Q: What chemical problem does this site on the clostridial protein GrdX pose for a binder?

A: It mixes oily side chains with charged ones across helices and loops, so a partner has to cover nonpolar surface while accommodating the charges beside it. All structures and binding effects here are computed predictions rather than laboratory measurements.

Q: Here are the sequences.

Target: MKNIRCLTNNPMVIDRGLPFVDAMPGSSVVELFRAVRKEIMGGYRLITHPLTGSMGPDRNPYKSIMLAGIPGKVDPRSLEIIERAIGFAEGFTETEMHSNWDSSTLKDFQLIDMDFIKEYLNGSEEPFL

Starting binder, a 63-residue minibinder: SSYKEARMIILVYRAYIILKQNGLDFTDDNIKEVLREVLKEKGDDNEEDVKMLLEMFKEMFLQ

In silico complex, binder last:
């Protein structure tokens, strides 16, 4: 897969220091998805689903989204997927959203998110915590 | 889903990731061993919690 990029707010992914990772530390899920939409409009397609993890917690504040460049066009399927993901995430922002997770739980969320993109991460020598 | 239930689902998912990344079979013994480790990290040494999370694991990943 050529011209791959990762947009992420996950500090575990950011700390890997990989050249294809665009860091958005401190960004909300909604802000991250809006940045992904901008990249899709600029000629990238989704290679991971922004709402992947139906088996995990449904309110993970950390997301890592893999994209691949497509020459000269906007992928309508990626656009549809990201627009639905933005709408879903905005629902969490506009309703009660539990943000009192302890630091241990936030670290677990980071590990779960990183696992969804593990095949794109070189060197799995980072310890599992 | 309550905060406590969500936390338990997170722990089960953590155990799944650990087993998968270490190439361990999804046997009861392997799952329980990893669940004990994850629970111990959270200050929980209760074997009843291990048994409960094992059943959750089976429902989530072995159906």
């Amino acid at each position: 897969m050529k011209n791959i990029r990762c947009l992420t707010n996950n500090p575990m992914v950011i700390d890997r220091g990989l050249p294809f990772v665009d860091a958005m530390p401190g960004s909300s899920v909604v802000e991250l998805f809006r940045a992904v939409r901008k990249e899709i409009m600029g000629g990238y397609r989704l290679i991971t689903h922004p709402l992947t993890g139906s088996m995990g917690p449904d309110r993970n504040p950390y997301k890592s989204i893999m994209l691949a460049g497509i020459p000269g066009k906007v992928d309508p399927r990626s656009l549809e997927i990201i627009e639905r993901a933005i709408g879903f995430a905005e629902g969490f922002t506009e309703t009660e959203m539990h943000s009192n997770w302890d630091s241990s739980t936030l670290k677990d969320f980071q590990l779960i998110d990183m696992d969804f993109i593990k095949e794109y991460l070189n060197g799995s020598e980072e310890p599992f915590l | 889903s309550s905060y406590k239930e969500a936390r338990m689902i997170i722990l089960v998912y953590r155990a799944y990731i650990i087993l998968k990344q270490n190439g361990l079979d999804f046997t009861d013994d392997n799952i329980k061993e990893v669940l004990r480790e994850v629970l111990k990290e959270k200050g929980d040494d209760n074997e009843e919690d291990v048994k409960m999370l094992l059943e959750m694991f089976k429902e989530m990943f072995l159906q």

How do they meet?

A: Mostly through the binder's first helix, which lies along the target's Met55, Trp101, Asp108, Phe109, Ile112 and Asp115. Lys42, on the binder's second helix, reaches the target's Ser104 and Asp108. Residues named here up to 42 are the binder's; those from 53 onward are the target's. Every swap is made in the current lead, initially this starting binder.

Q: Does Tyr3→Lys with Arg14→Leu favour or disfavour binding?

A: It strongly favours predicted binding, and this design becomes the current lead. On the first helix, Lys3 rests against Trp101 as tyrosine did. Leu14 gives up arginine's salt bridge to Asp108 and its contact with Leu111, but still touches Asp108 and reaches Ile112. Extra nonpolar contact may help, though the swaps share the credit.

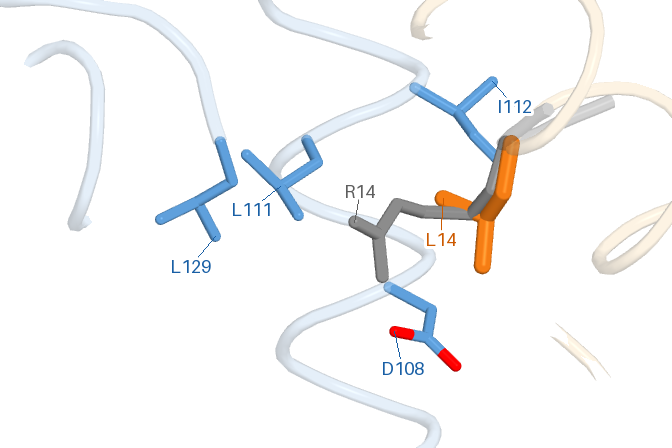
Arg14→Leu beside Asp108, Leu111 and Ile112, with the old side chain gray, the new one orange and target residues blue. These views use one predicted model apiece and draw its polar contacts as dashes; the text follows the consensus of the predictions, so the two can differ.

Q: Does the design with Ala6→Met and Gln21→Glu outperform the current lead?

A: Yes, it is predicted to, and both swaps carry forward. Ala6 touches only Trp101, whereas the longer methionine also reaches Arg59 and Phe109. Further along the helix, Gln21 has no steady contact in the current lead; Glu21 forms a salt bridge with Lys118, despite nearing the like-charged Asp115. Either swap could be responsible.

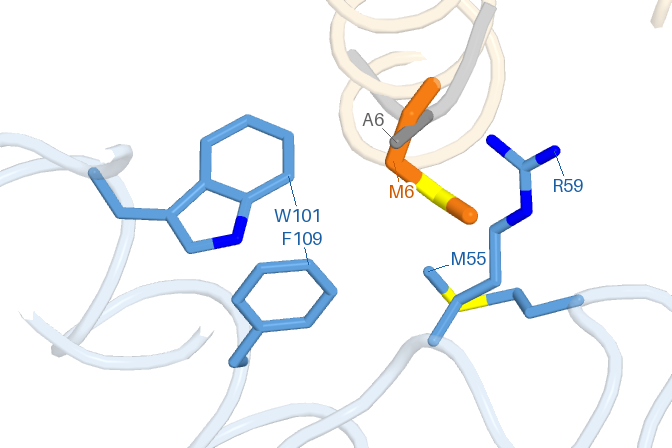
Ala6→Met with the target's Met55, Arg59, Trp101 and Phe109.

Q: Is the binder worse after Tyr16→Arg?

A: No, it is predicted to bind better and becomes the current lead. Tyr16 has no steady partner, while arginine just brushes Asp115, and Met6 gains contact with Met55. Positive charge near an acidic surface may help, but so faint a contact explains little.

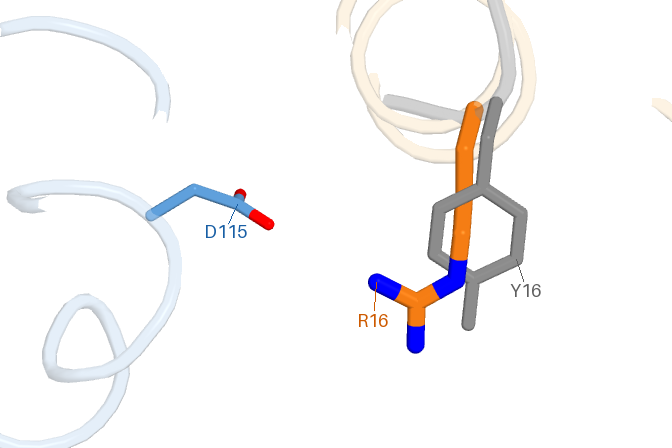
Tyr16→Arg with the target's Asp115.

Q: How would you rate Ile17→Phe?

A: Very harmful, by prediction, so the current lead stays. Ile17 nestles against Leu111, Ile112 and Asp115. Phenylalanine loses Ile112, and so does the binder's Leu14, suggesting that the ring fits this spot poorly.

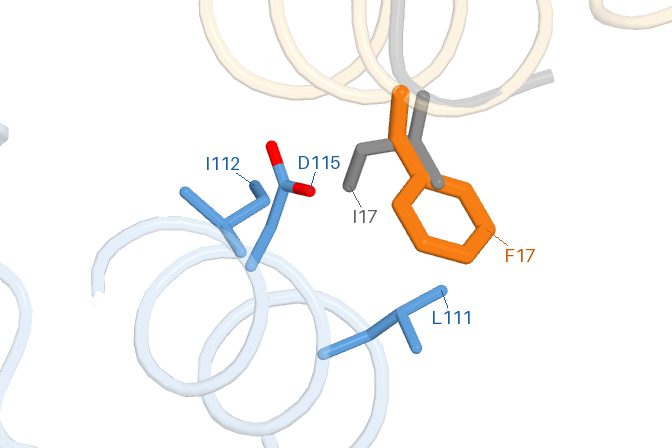
Ile17→Phe with the target's Leu111, Ile112 and Asp115.

Q: Would Arg7→Lys with Leu14→Arg bind better or worse than the current lead?

A: Worse, in the prediction. Lys7 keeps arginine's contact with Trp101 and adds a salt bridge to Asp102. Arg14 bridges to Asp108 but loses Ile112. The new charge pairs apparently fail to repay what the two swaps give up.

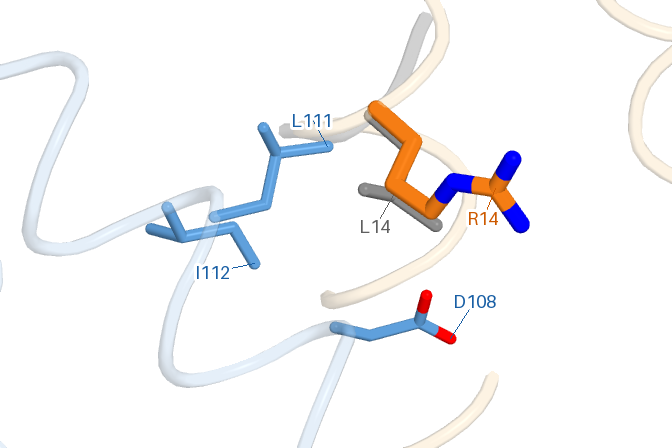
Leu14→Arg with the target's Asp108, Leu111 and Ile112.

Q: What does Met6→Lys with Lys42→Gln do for binding?

A: It strongly disfavours predicted binding. Lys6 keeps Trp101 but loses Met55, Arg59 and Phe109. Gln42 loses both the hydrogen bond to Ser104 and the salt bridge to Asp108. Arg16 gains a bridge to Asp115, but either loss could outweigh it.

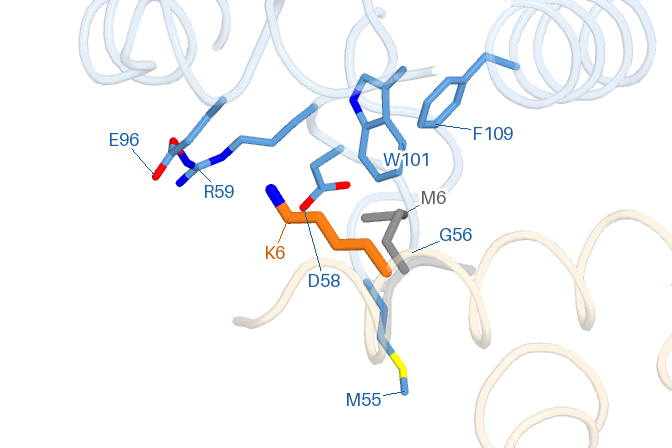
Met6→Lys with the target's Met55, Arg59, Trp101 and Phe109.

Q: Does Ile10→Glu with Lys42→Trp beat the current lead?

A: No, it is predicted to fall far short, with no reliable bound arrangement. In the current lead, Ile10 sits against Asp108, Phe109 and Ile112. Putting an acid there while removing Asp108's lysine partner is plausibly costly, but there are no new contacts to inspect.

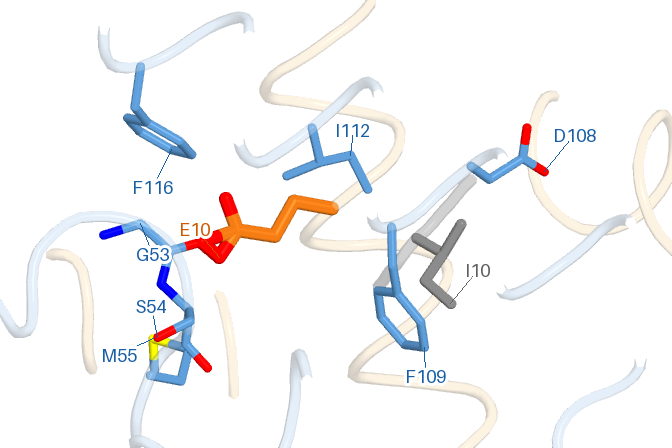
Ile10→Glu with the target's Asp108, Phe109 and Ile112.

Q: Is binding weaker after Ile10→Tyr with Leu14→Lys?

A: Yes, it is modelled as much weaker. Tyr10 keeps Phe109 and Ile112 and hydrogen-bonds to the backbone of Gly56 and Asn60. Lys14 pairs with Asp108 but leaves Ile112. The binder shifts, and Met6, Ile9 and Tyr13 all lose Met55, perhaps because the larger ring needs room.

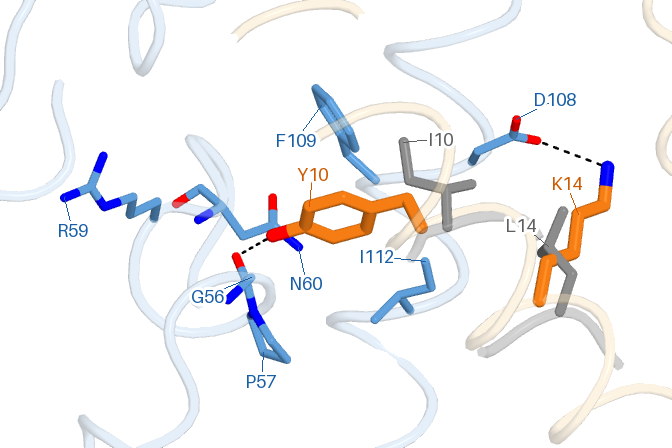
Ile10→Tyr and Leu14→Lys with the target's Gly56, Asn60, Asp108, Phe109 and Ile112.

Q: How does Met6→Glu rate?

A: Harmful, most likely, going by the prediction. Glutamate keeps Arg59 and Trp101 and hydrogen-bonds to the backbone of Asp58 and Arg59, but loses Met55 and Phe109 as the binder shifts. This lone swap suggests that polar bonds here are a poor substitute for methionine's nonpolar contacts.

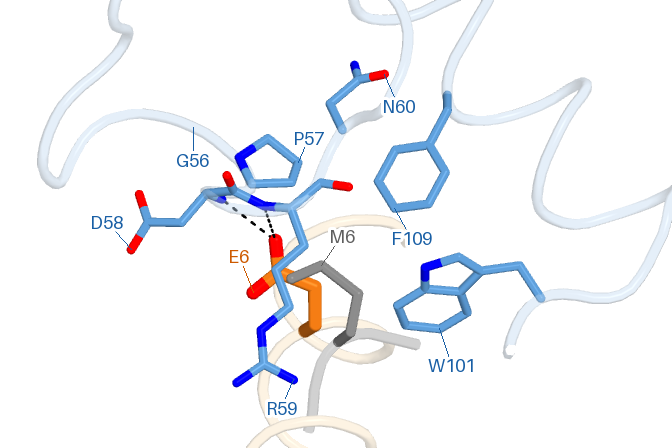
Met6→Glu with the target's Asp58, Arg59, Trp101 and Phe109.

Q: Would Ile9→Leu bind better or worse?

A: Neither; the prediction is about the same, and Ile9 stays. Isoleucine leans on Met55, which leucine only grazes, while Lys3 picks up Ser99. This contact seems to tolerate a small change of shape.

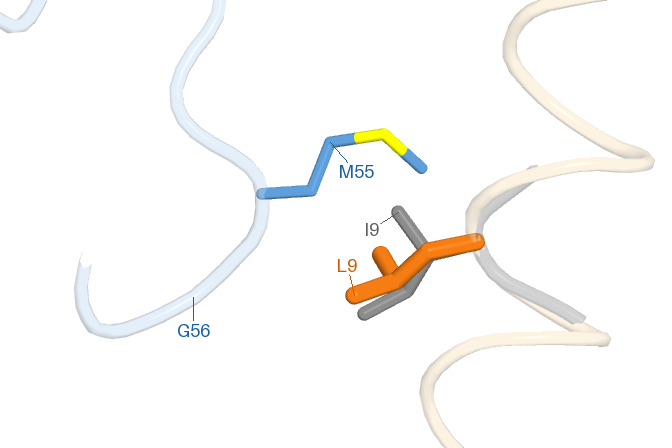
Ile9→Leu with the target's Met55 and Gly56.

Q: Does Lys3→Glu with Leu14→Arg help or hinder binding?

A: It is predicted to hinder it. Glu3 still touches Trp101, and Arg14 again trades Ile112 for a salt bridge to Asp108. The repeat points toward Arg14 as a liability, although the charge reversal at position 3 may contribute.

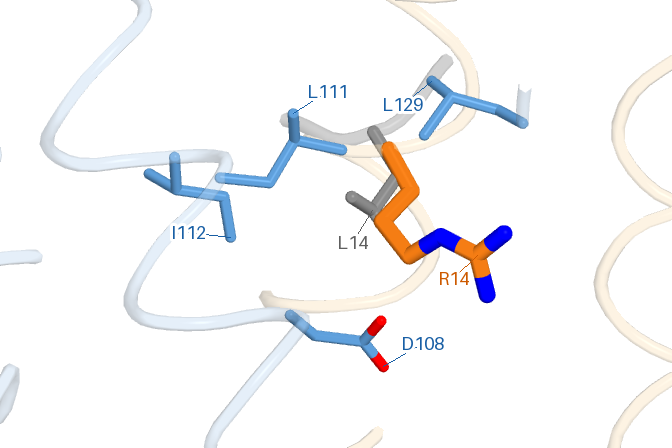
Leu14→Arg with the target's Asp108, Leu111 and Ile112.

Q: Does Met6→Asn with Leu14→Trp outperform the current lead?

A: No, it underperforms badly in the prediction, and its position on the target is uncertain. Asparagine may be too short and polar to replace methionine against Met55 and Phe109, and tryptophan too bulky beside Ile112. Neither idea can be checked against contacts.

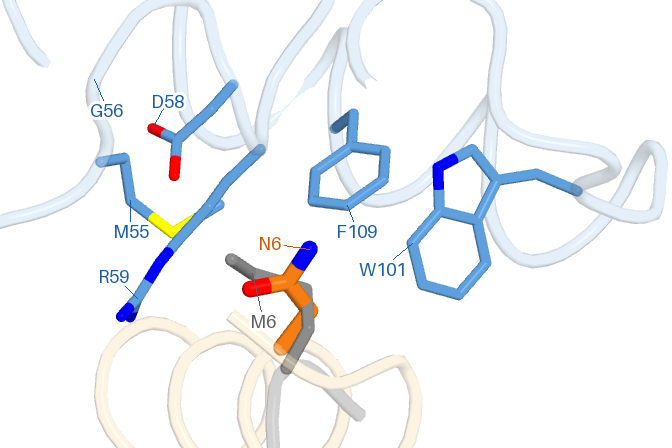
Met6→Asn with the target's Met55, Arg59, Trp101 and Phe109.

Q: Is the binder worse after Arg7→Glu with Ile10→Leu?

A: Yes, its predicted binding is far worse. Glu7 still touches Trp101, and Leu10 keeps Asp108, Phe109 and Ile112, so the contacts don't explain the drop. An acid near Asp102, or leucine's different branching, might be responsible.

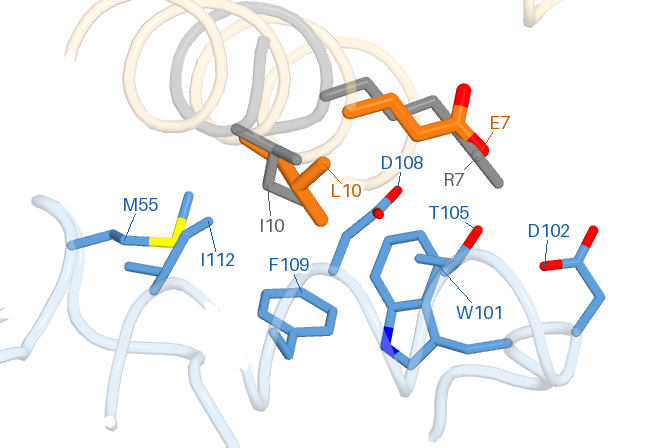
Ile10→Leu and Arg7→Glu with the target's Trp101, Asp102, Asp108, Phe109 and Ile112.

Q: What is your rating of Ser2→Gly with Tyr13→Asp?

A: Very harmful, as modelled. Position 2 has no steady contact either way. Tyr13 spans Met55, Ile112 and Phe116; aspartate hydrogen-bonds to Ser54 but keeps only Ile112 of those. Losing the ring is the likelier cause, though glycine could also loosen the start of the helix.

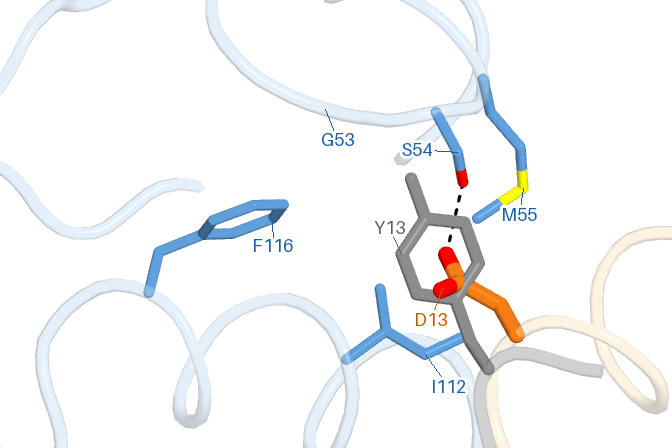
Tyr13→Asp with the target's Ser54, Met55, Ile112 and Phe116.

Q: Would Ile17→Glu do better or worse than the current lead?

A: Far worse, by prediction, with no dependable placement on the target. The swap puts a negative charge where isoleucine meets Leu111, Ile112 and Asp115, probably sacrificing nonpolar contact and repelling the aspartate.

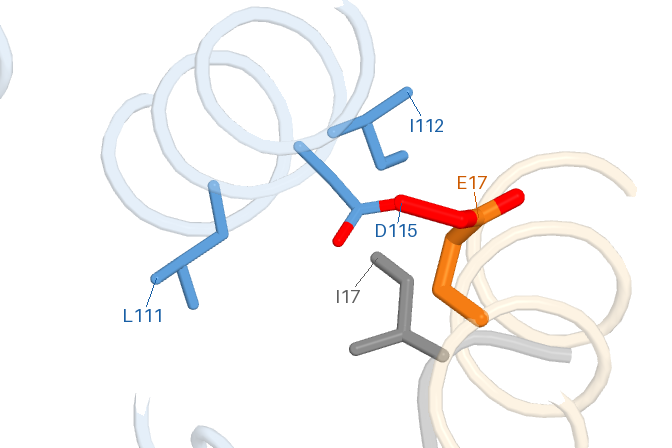
Ile17→Glu with the target's Leu111, Ile112 and Asp115.

Q: Does Lys3→Arg with Arg16→Tyr favour or disfavour binding?

A: It disfavours computed binding. Arg3 keeps Trp101 and adds a hydrogen bond to the backbone of Asn100, while Tyr16 loses the faint contact with Asp115. Undoing the earlier improvement at position 16 could be explanation enough.

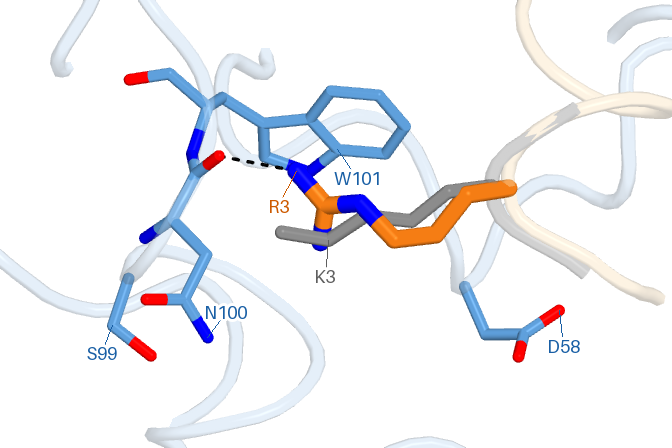
Lys3→Arg with the target's Ser99, Asn100 and Trp101.

Q: Does Lys3→Arg with Ile17→Val surpass the current lead?

A: No, it is predicted to underperform. Arg3 again bonds to the backbone of Asn100. The smaller Val17 keeps Ile112 and Asp115 but loses Leu111, and Ile10 slips off Ile112. Looser packing is a plausible cause, though Arg3 is not ruled out.

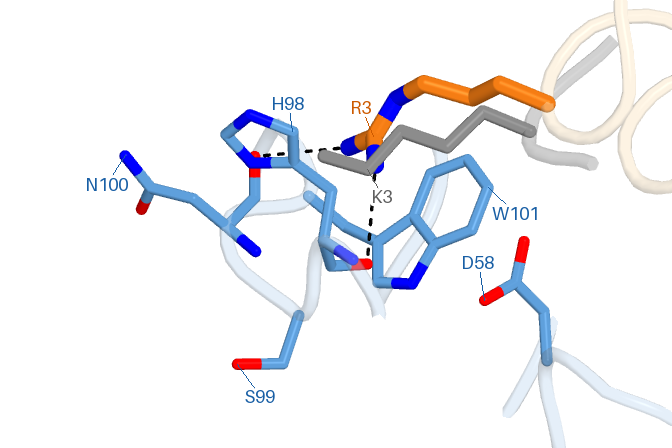
Lys3→Arg with the target's Ser99, Asn100 and Trp101.

Q: Is the binder worse after Leu14→Met?

A: Yes, it is expected to bind worse. Methionine keeps Asp108 and Ile112 and even adds Leu111, so the contacts don't account for this. Its more flexible chain may cost more to hold in place.

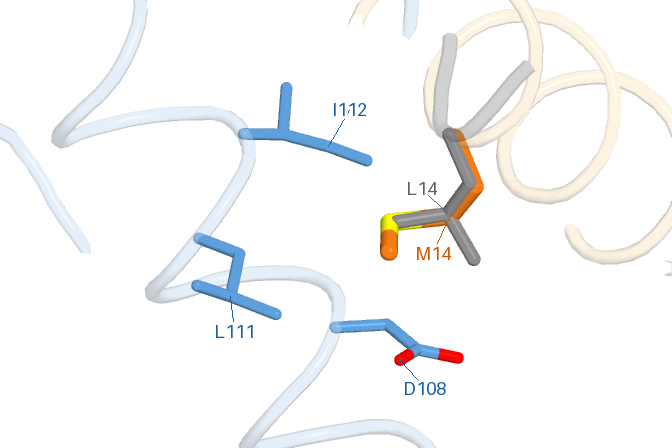
Leu14→Met with the target's Asp108, Leu111 and Ile112.

Q: Which design is best overall?

A: The one reached with Tyr16→Arg, which also carries Tyr3→Lys, Ala6→Met, Arg14→Leu and Gln21→Glu. It is predicted to bind far better than the starting binder, with a confidently modelled interface.

Final binder: SSKKEMRMIILVYLARIILKENGLDFTDDNIKEVLREVLKEKGDDNEEDVKMLLEMFKEMFLQ

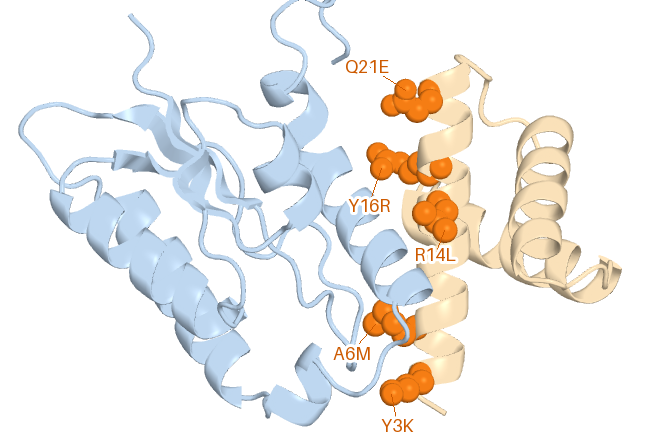
The final complex, with the target pale blue, the binder pale orange and side chains that differ from the start as orange spheres.

Q: What does this target want from a binder?

A: The predictions favour a helix with a closely fitted nonpolar face. Met6 reaches Met55, Trp101 and Phe109, while Ile10, Tyr13, Leu14 and Ile17 gather around Ile112. That suggests a long nonpolar chain at position 6, a ring at 13, and medium-sized branched chains at 10, 14 and 17. Single swaps support the choices at 6, 14 and 17; those at 10 and 13 rest on paired swaps. Position 9 accepts isoleucine or leucine.

Around that face, the favoured design sets Lys3 and Arg7 against Trp101, Arg16 and Lys20 near Asp115, Glu21 by Lys118, and Lys42 by Ser104 and Asp108. Of these, only Arg16 is tested alone.

The predictions argue against charges in the nonpolar face, large rings at 10, 14 or 17, and giving up contact with Met55, Phe109 or Ile112 to gain a salt bridge or hydrogen bond.